Designing an antibody against a MoaD/ThiS family protein

A leucine on a helix of the target, a MoaD/ThiS family protein from Thermoprotei, sits where the two chains of the starting antibody Fv meet, surrounded largely by aromatic rings. Structures and outcomes here are computed rather than measured, with each verdict on binding predicted from a score of the modelled interface.

The target sequence: MNNFIKIKVRYLGSLSIEITSEEEYTFDQEISLRDLLKKLLERHEKLERVISSKGDLKPGYMMFINEIDYQLIGLDYVFKESSEIVIMPISHGGDI

The starting design: VH: QVQLQESGPGLVKPSETLSLTCSISGVSVSDYALSWIRQSPGKGLEWIGYITRSETTYYNPSLKSRLTISVDTSKNQFSLKITSVTAADTAVYYCASYYYVDNKLYVYWGQGTPVTVSS VL: EIVLTQSPATLSVSPGGRASLSCRASQSNVRSFSWYQQKPGQAPRLVIYGSSRLATDISPRFSGSRSGTDFNLTISRMQSGDFAVYFCQQLYSGVFTFGQGTKLEIK

In silico complex, binder last:
Amino acid sequence: MNNFIKIKVRYLGSLSIEITSEEEYTFDQEISLRDLLKKLLERHEKLERVISSKGDLKPGYMMFINEIDYQLIGLDYVFKESSEIVIMPISHGGDI
Amino acid sequence: QVQLQESGPGLVKPSETLSLTCSISGVSVSDYALSWIRQSPGKGLEWIGYITRSETTYYNPSLKSRLTISVDTSKNQFSLKITSVTAADTAVYYCASYYYVDNKLYVYWGQGTPVTVSS
Amino acid sequence: EIVLTQSPATLSVSPGGRASLSCRASQSNVRSFSWYQQKPGQAPRLVIYGSSRLATDISPRFSGSRSGTDFNLTISRMQSGDFAVYFCQQLYSGVFTFGQGTKLEIK
């Protein structure tokens, strides 16, 4: 049974220029968040400063899965349905 | 059904260590991210610290030097220690659990346990 | 440091009315936002997460939205069980922050 999972990855801030604004992956099997991050790094060498070789996010960056901070979810979360991921740099300043 | 229950002494002397335990039933503690939060009239809701499902800990930077958070999977318990307590640590202490499954976030809170720091 | 400022501090609404609660983040890159309801003597209860997603077992009369750094909770057709204190919350760079609360009381 082929259940396809589509994961949209959006890169915000400086990453949208350095990498791309967005891309999509299709999987015919379950994938963990950790393994997805490893595949992003495999596809984009410039993500080396963002994603560790062990599939974790480096300091200075944030990630959201379906608008939820990944720190509440965990890297061992297994995608079972199509999802959206946002990766972006941490900002030091605020407008308020 | 997921249930969380805080336990520990309600009164702690200044300079001593506050020690609390959260007992979790209905699920395994290892399947959840877990947090300690406290509530006081002066500071409202204040996050203390949180542990991921992979046992990585994150601490509130203002409290970090005094905090220890740990998990005992064999007892299905989540623990908090705050050393060198002062009156500013007087609060109701809550444990909370976070579970994300099937594109939904579930958050469960204990009932809270009041702790007073006083001579 | 992120500060969440809620307004108003107290809101009076008649039963059957509509409430609109505001939470403003001090920094522009806050993206994920939650609302908690707390009744006297009880722990907080999740109402909205991910800025606009309804928590399990919460009435669709509750609605959340984000516009930049402004996060809003709207409750339509107010019922007696909706009068409580509401807190906004966010997670940024490993740190959780709560707003100071808005008390929603019967007019």

Numbering is sequential along each chain, without an antibody scheme. Antibody residues carry VH or VL, and all others belong to the target.

That leucine is Leu72, and against it lie VH Tyr50, VH Tyr98, VL Leu91 and VL Phe96. Nearby, VH Tyr100 covers Ile68, Ile73 and Tyr77, while the VL loops spread over a nonpolar surface formed by Met62, Phe64, Met88 and Ile90. Each step mutates the best design so far, called the parent, and is compared with it.

Step 1. Glutamine in place of VL Gly94, in CDR-L3, is predicted to be neutral. The glycine's backbone hydrogen bond to Gln71 goes, as does the packing of VH Tyr50 against Leu72, and the glutamine only grazes Gln71 and Ile90. The contacts do not show what offsets these losses. The parent stays.

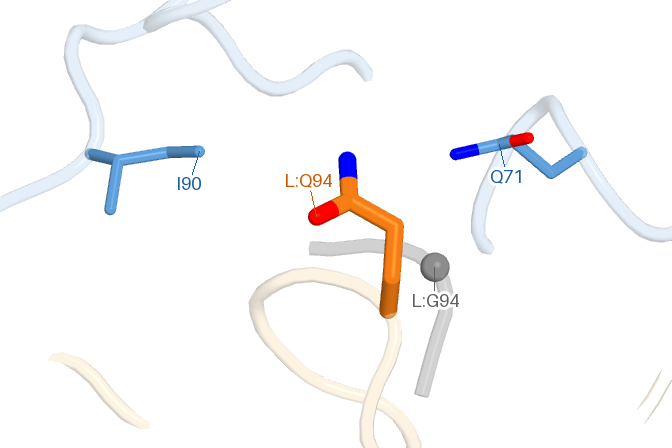
Glutamine (orange) in place of VL Gly94 (gray), with the target's Gln71 and Ile90 in blue. In every panel, a dashed line is a polar contact in that particular model; the description keeps to bonds found in a majority of the models.

Step 2. With arginine in place of VH Tyr100 in CDR-H3 and glutamate in place of framework VL Tyr49, the modelled interaction gets far weaker. Both tyrosines rest on Ile68 in the parent, and VH Tyr100 also hydrogen bonds to Asn66. The variant cannot be placed reliably and is dropped. Charges probably suit this nonpolar patch poorly, though either mutation could be responsible.

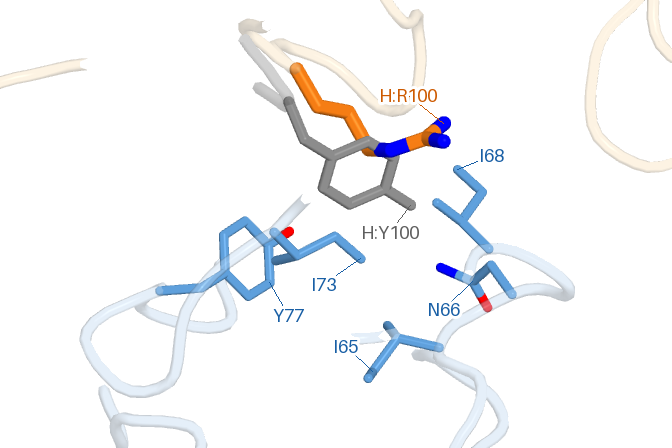
Arginine in place of VH Tyr100, laid onto the parent's pose, with Ile65, Asn66, Ile68, Ile73 and Tyr77.

Step 3. Arginine in place of VL Phe96, in CDR-L3, is expected to hurt badly. The phenylalanine forms part of the wall around Leu72, whereas the variant has no dependable binding position. A likely cause is the cost of burying a charge beside a leucine. The phenylalanine remains.

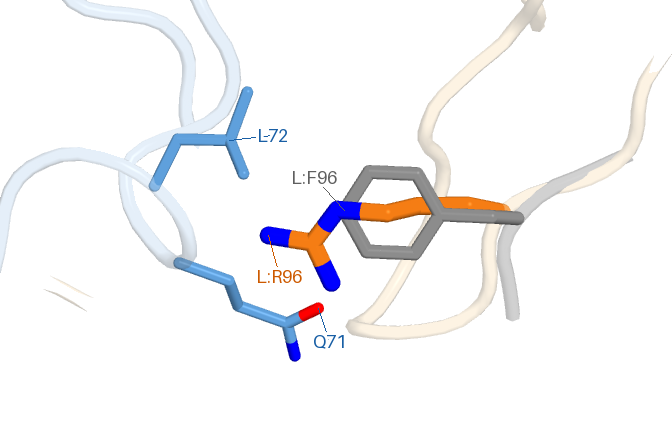
Arginine in place of VL Phe96, laid onto the parent's pose, with Gln71 and Leu72.

Step 4. Isoleucine in place of VL Tyr92, in CDR-L3, is about level by the score. It still lies against Met62 but gives up the tyrosine's contact with Ile90 and hydrogen bond to the Ser91 backbone. A new bond from VL Asn29 to the Ile90 backbone may compensate. The parent is unchanged.

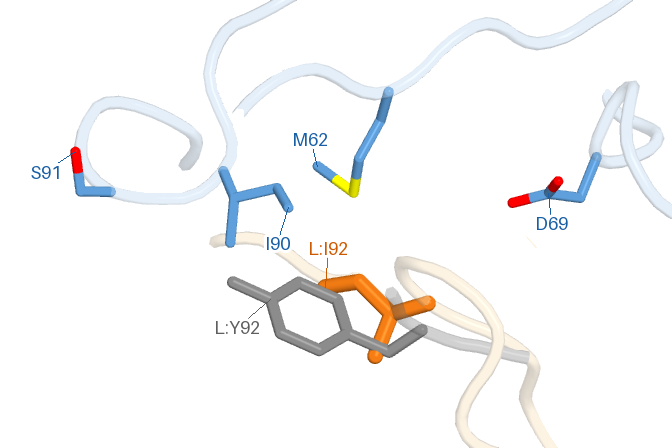
Isoleucine in place of VL Tyr92, with Met62, Asp69, Ile90 and Ser91.

Step 5. Glycine in place of VH Asn103, in CDR-H3, makes little predicted difference and is not kept. The asparagine hydrogen bonds to Asn66 and, through its backbone, to Glu81, while glycine merely brushes Tyr77 and Glu81. Those bonds may be worth little because water can satisfy the same groups.

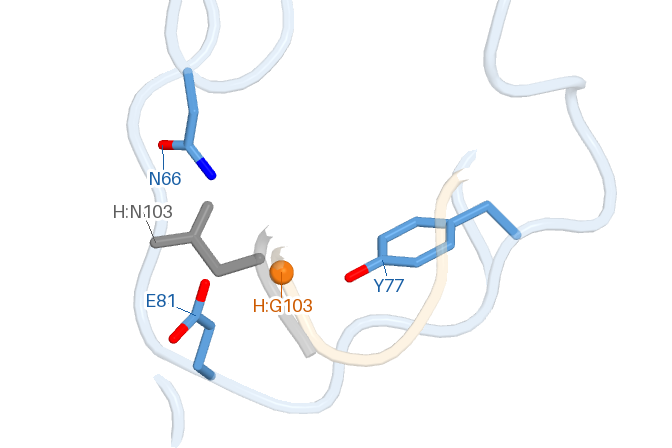
Glycine in place of VH Asn103, with Asn66, Tyr77 and Glu81.

Step 6. Isoleucine in place of VL Ser32, in CDR-L1, is predicted to weaken binding. Serine sits against Phe64 and hydrogen bonds to the Glu67 backbone. Isoleucine touches both residues but has no hydroxyl for that bond, and its branched bulk may crowd the site. Serine stays.

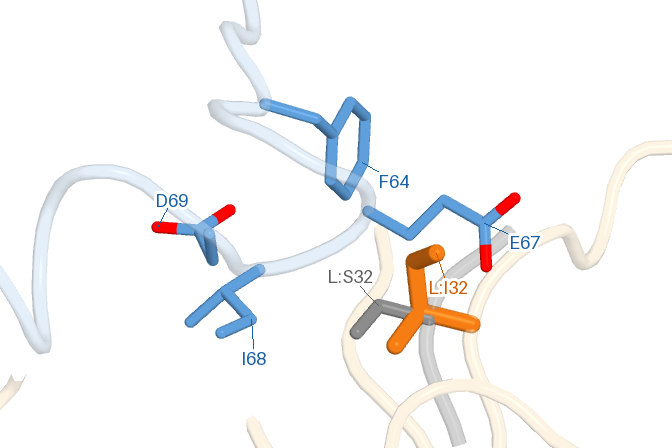
Isoleucine in place of VL Ser32, with Phe64, Glu67, Ile68 and Asp69.

Step 7. Glutamate in place of VH Val101 in CDR-H3, together with asparagine in place of VL Gly94, is superior by the score. Neither valine nor glutamate holds a lasting target contact, and the asparagine trades glycine's backbone bond to Gln71 for a faint touch. The gains appear elsewhere: VH Asn103 adds a hydrogen bond to Glu81, VL Arg31 reaches Val86 and VL Ser93 meets Ile90. The effect may be indirect, and neither mutation can be credited alone. Both enter the new parent.

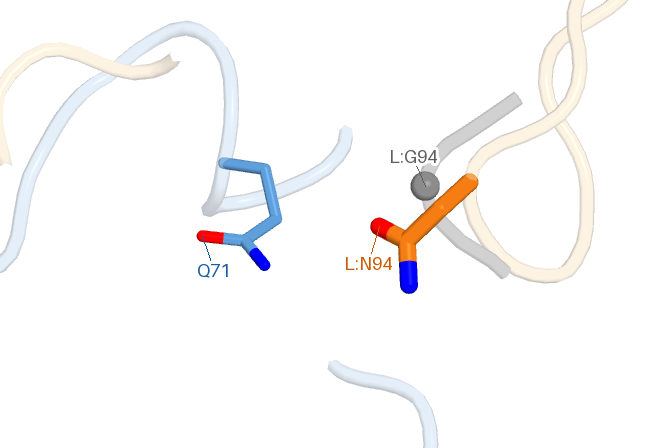
Asparagine in place of VL Gly94, with Gln71.

Step 8. Combining tryptophan in place of VH Tyr100 with arginine in place of VL Phe96 is predicted to be strongly deleterious. In the parent, the tyrosine bonds to Asn66 and covers its nonpolar patch, while the phenylalanine now only skims Leu72. The variant gives no trustworthy complex and is discarded. The arginine does this alone in step 3, so little can be learned about tryptophan.

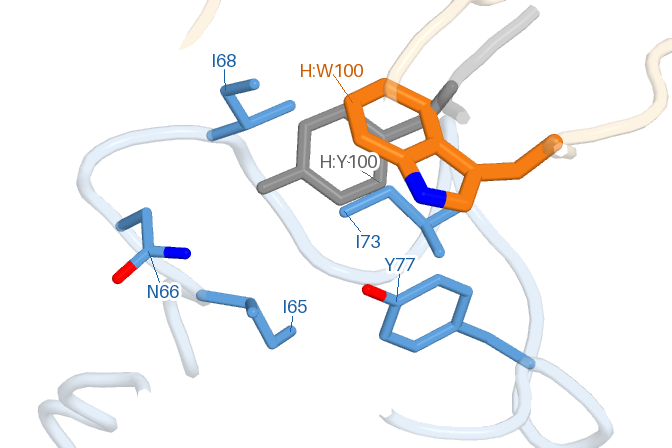
Tryptophan in place of VH Tyr100, with Ile65, Asn66, Ile68, Ile73 and Tyr77.

Step 9. Lysine in place of VL Ser32 is far inferior by the score. It keeps serine's contact with Phe64 and adds a salt bridge to Glu67, while VL Gln27 gains a hydrogen bond to His92 and VL Arg53 one to the Asn66 backbone. However, VH Asn103 loses its hold on Glu81. Taken with step 6, this suggests that a larger side chain disturbs the fit even when its charge is complementary. The parent stands.

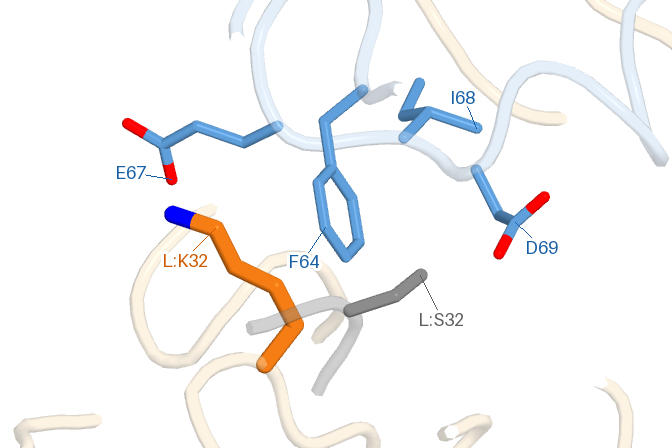
Lysine in place of VL Ser32, with Phe64, Glu67, Ile68 and Asp69.

Step 10. Aspartate in place of VL Ser93, in CDR-L3, is expected to help and is carried forward. Both side chains lie against Ile90, so the local contacts do not explain the gain. Across the interface, VH Asp102 is no longer close to Glu81, which may ease repulsion between the two acids.

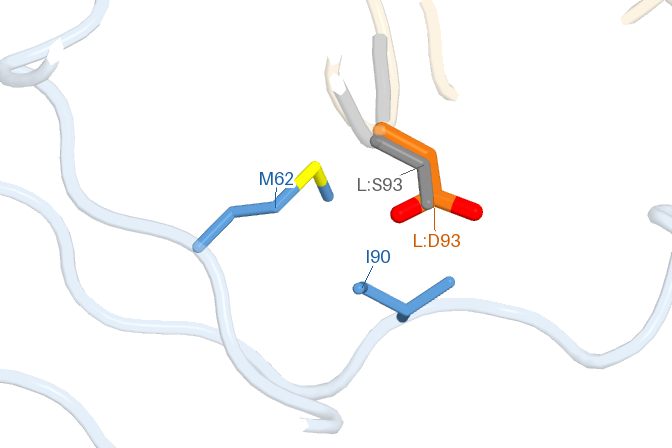
Aspartate in place of VL Ser93, with Met62 and Ile90.

Step 11. With serine in place of both VL Asp93 and VL Asn94, the modelled interaction gets weaker. VL Ser94 hydrogen bonds to Gln71, which the asparagine hardly reaches, but VL Ser93 is looser against Ile90 than the aspartate. VH Tyr58 also takes over from VH Tyr50 in packing against Gln71. Undoing step 10 could account for the loss, although the two mutations are not separated. Neither is kept.

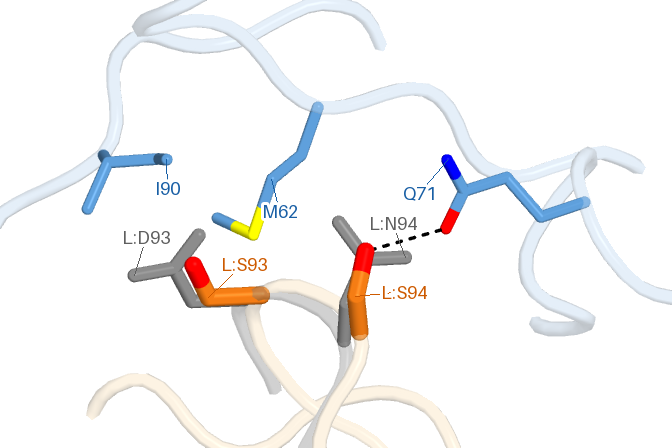
Serine in place of VL Asp93 and VL Asn94, with Met62, Gln71 and Ile90.

Step 12. Methionine in place of VL Tyr92 is predicted to weaken binding greatly. The tyrosine rests on Met62 and bonds to the Ser91 backbone, but methionine finds no stable partner, and VL Asp93 comes away from Ile90. New contacts, including a salt bridge from VL Arg66 to Asp95, do not make up the difference. Since the tolerated isoleucine in step 4 keeps Met62 covered, that packing seems to matter more than nonpolar character alone. Tyrosine stays.

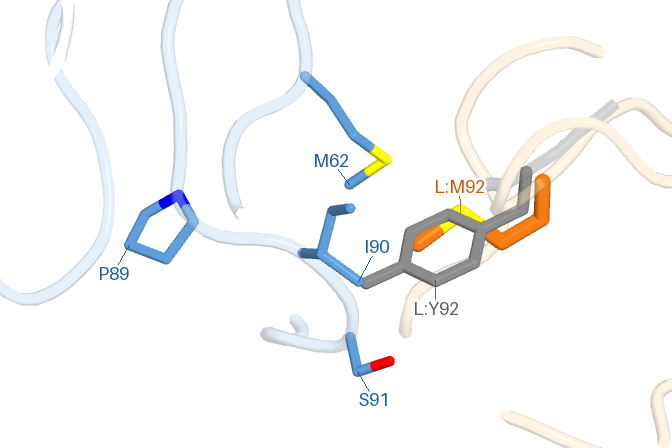
Methionine in place of VL Tyr92, with Met62, Pro89, Ile90 and Ser91.

Step 13. Lysine in place of VH Tyr50 in CDR-H2, plus methionine in place of VH Leu105 in CDR-H3, is expected to hurt severely. The tyrosine lies across Gln71 and Leu72, whereas lysine just grazes Gln71. Methionine exchanges the leucine's light touch on Ile68 for packing against Leu72. The antibody shifts, gaining hydrogen bonds to Asp76 but losing others to Gln71, Ile73 and Glu81. Removing the ring is a plausible but unisolated cause, and both mutations are dropped.

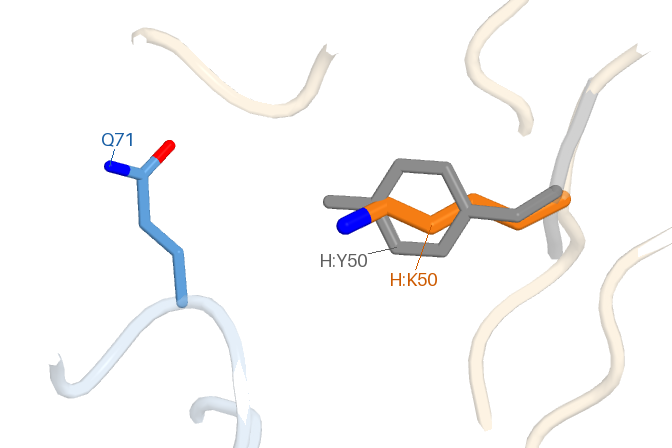
Lysine in place of VH Tyr50, with Gln71 and the parent laid onto the new pose.

Step 14. Glutamate in place of VH Tyr98, in CDR-H3, is much inferior by the score. The ring's packing against Leu72 dwindles to a marginal contact, and VH Tyr50 no longer lies against Gln71. As in step 3, a charge appears to be a poor substitute for an aromatic face beside this leucine. The parent is retained.

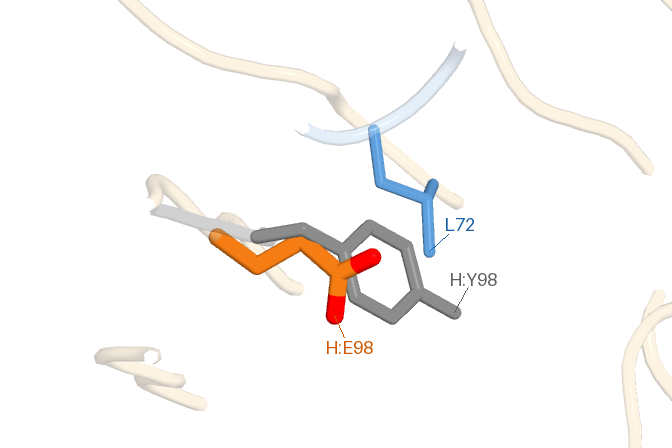
Glutamate in place of VH Tyr98, with Leu72.

Step 15. Serine in place of VH Leu34 in CDR-H1 and tyrosine in place of VL Arg31 in CDR-L1 are together predicted to be neutral. The VH position has no consistent target contact either way. Tyrosine preserves the arginine's packing against Phe64 and Met88, adds Leu12 and removes a positive charge near Arg10. That looks favorable, but any benefit could be masked by the VH mutation. Neither goes forward.

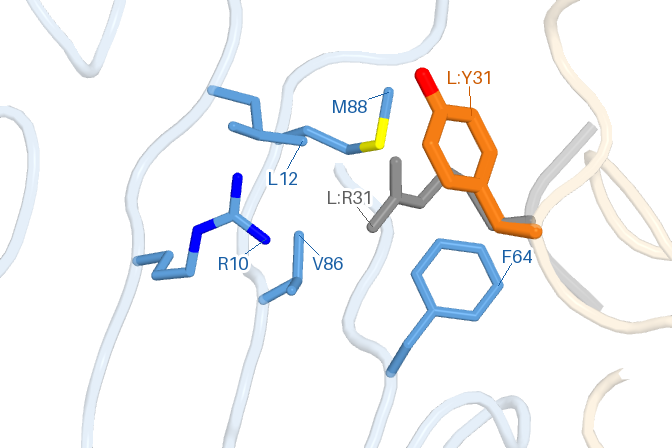
Tyrosine in place of VL Arg31, with Arg10, Leu12, Phe64, Val86 and Met88.

Step 16. Lysine in place of both VL Arg31 and VL Tyr92 makes the modelled interaction far weaker. VL Lys31 still touches Phe64 and puts a positive charge near Arg10, while swapping Met88 for Ile96. VL Lys92 loses the tyrosine's contacts with Met62 and Ser91, and VL Leu91 leaves Leu72. The resemblance to step 12 suggests, without proving, that losing the tyrosine contributes. The pair is set aside.

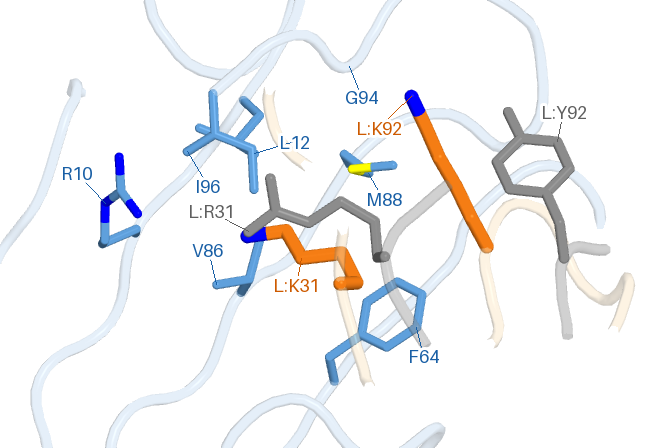
Lysine in place of VL Arg31 and VL Tyr92, with the target's Arg10, Leu12, Phe64, Val86, Met88, Gly94 and Ile96.

Step 17. Aspartate in place of VL Asn29, in CDR-L1, is predicted to strengthen binding and joins the parent. The asparagine scarcely reaches Ser91, whereas aspartate settles against Met88. The two are nearly the same size and no salt bridge appears, so the charge may act by changing how the loop sits.

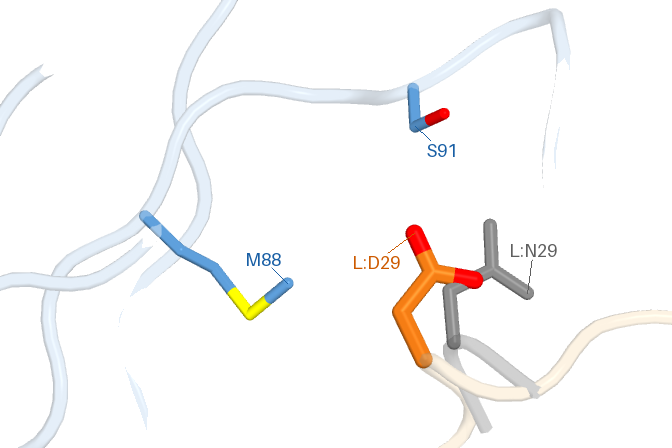
Aspartate in place of VL Asn29, with Met88 and Ser91.

Step 18. Arginine in place of VH Lys104, in CDR-H3, leaves the modelled interaction about the same. Neither side chain engages the target steadily, and the positive charge is conserved, which probably explains the indifference. Lysine stays.

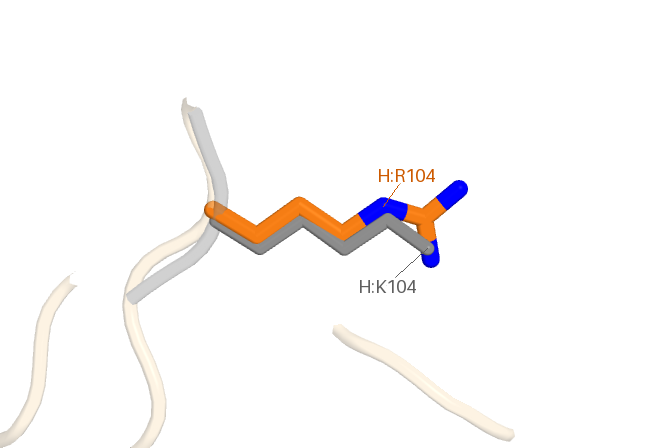
Arginine in place of VH Lys104, with no target residue near enough to draw.

The best design is the one from step 17, which is far superior to the start by the score. It carries glutamate in place of VH Val101, aspartate in place of both VL Asn29 and VL Ser93, and asparagine in place of VL Gly94. Its interface is predicted with confidence.

The final design: VH: QVQLQESGPGLVKPSETLSLTCSISGVSVSDYALSWIRQSPGKGLEWIGYITRSETTYYNPSLKSRLTISVDTSKNQFSLKITSVTAADTAVYYCASYYYEDNKLYVYWGQGTPVTVSS VL: EIVLTQSPATLSVSPGGRASLSCRASQSDVRSFSWYQQKPGQAPRLVIYGSSRLATDISPRFSGSRSGTDFNLTISRMQSGDFAVYFCQQLYDNVFTFGQGTKLEIK

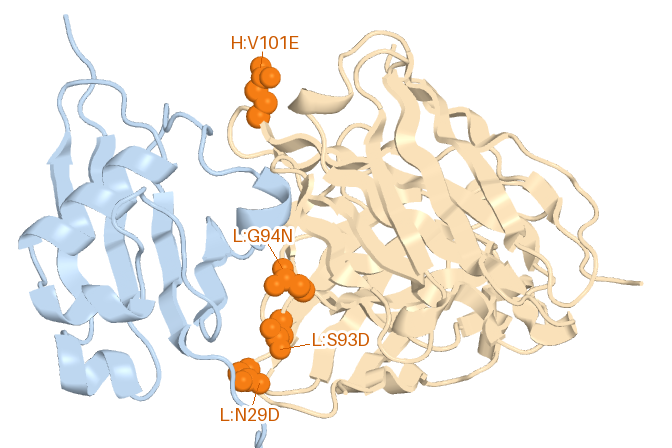
The whole final complex, with the target pale blue, the antibody pale orange and side chains that differ from the start as orange spheres.

Against this target, the predictions favor aromatic and nonpolar side chains around Leu72, supplied in the final design by VH Tyr50, VH Tyr98 and VL Leu91, with VL Phe96 best retained as well. They also favor keeping VH Tyr100 and VL Tyr49 over Ile68. Every variant that replaces one of these rings with a charge is predicted to bind much more weakly, though only VH Tyr98 and VL Phe96 are tested alone.

Over the target's strands, the predictions call for a side chain that stays on Met62, as VL Tyr92 or an isoleucine there does, and a small one such as VL Ser32 beside Phe64. They also favor the short acids VL Asp29 at Met88 and VL Asp93 at Ile90, and the pairing of VH Glu101 with VL Asn94, which ends up hydrogen bonded to Gln71. VH Asn103 and VH Lys104 appear more forgiving. The changes to avoid, by these predictions, are charges in place of the central rings, extra bulk at VL Ser32 even when it brings a salt bridge, and flexible replacements for VL Tyr92 that let go of Met62.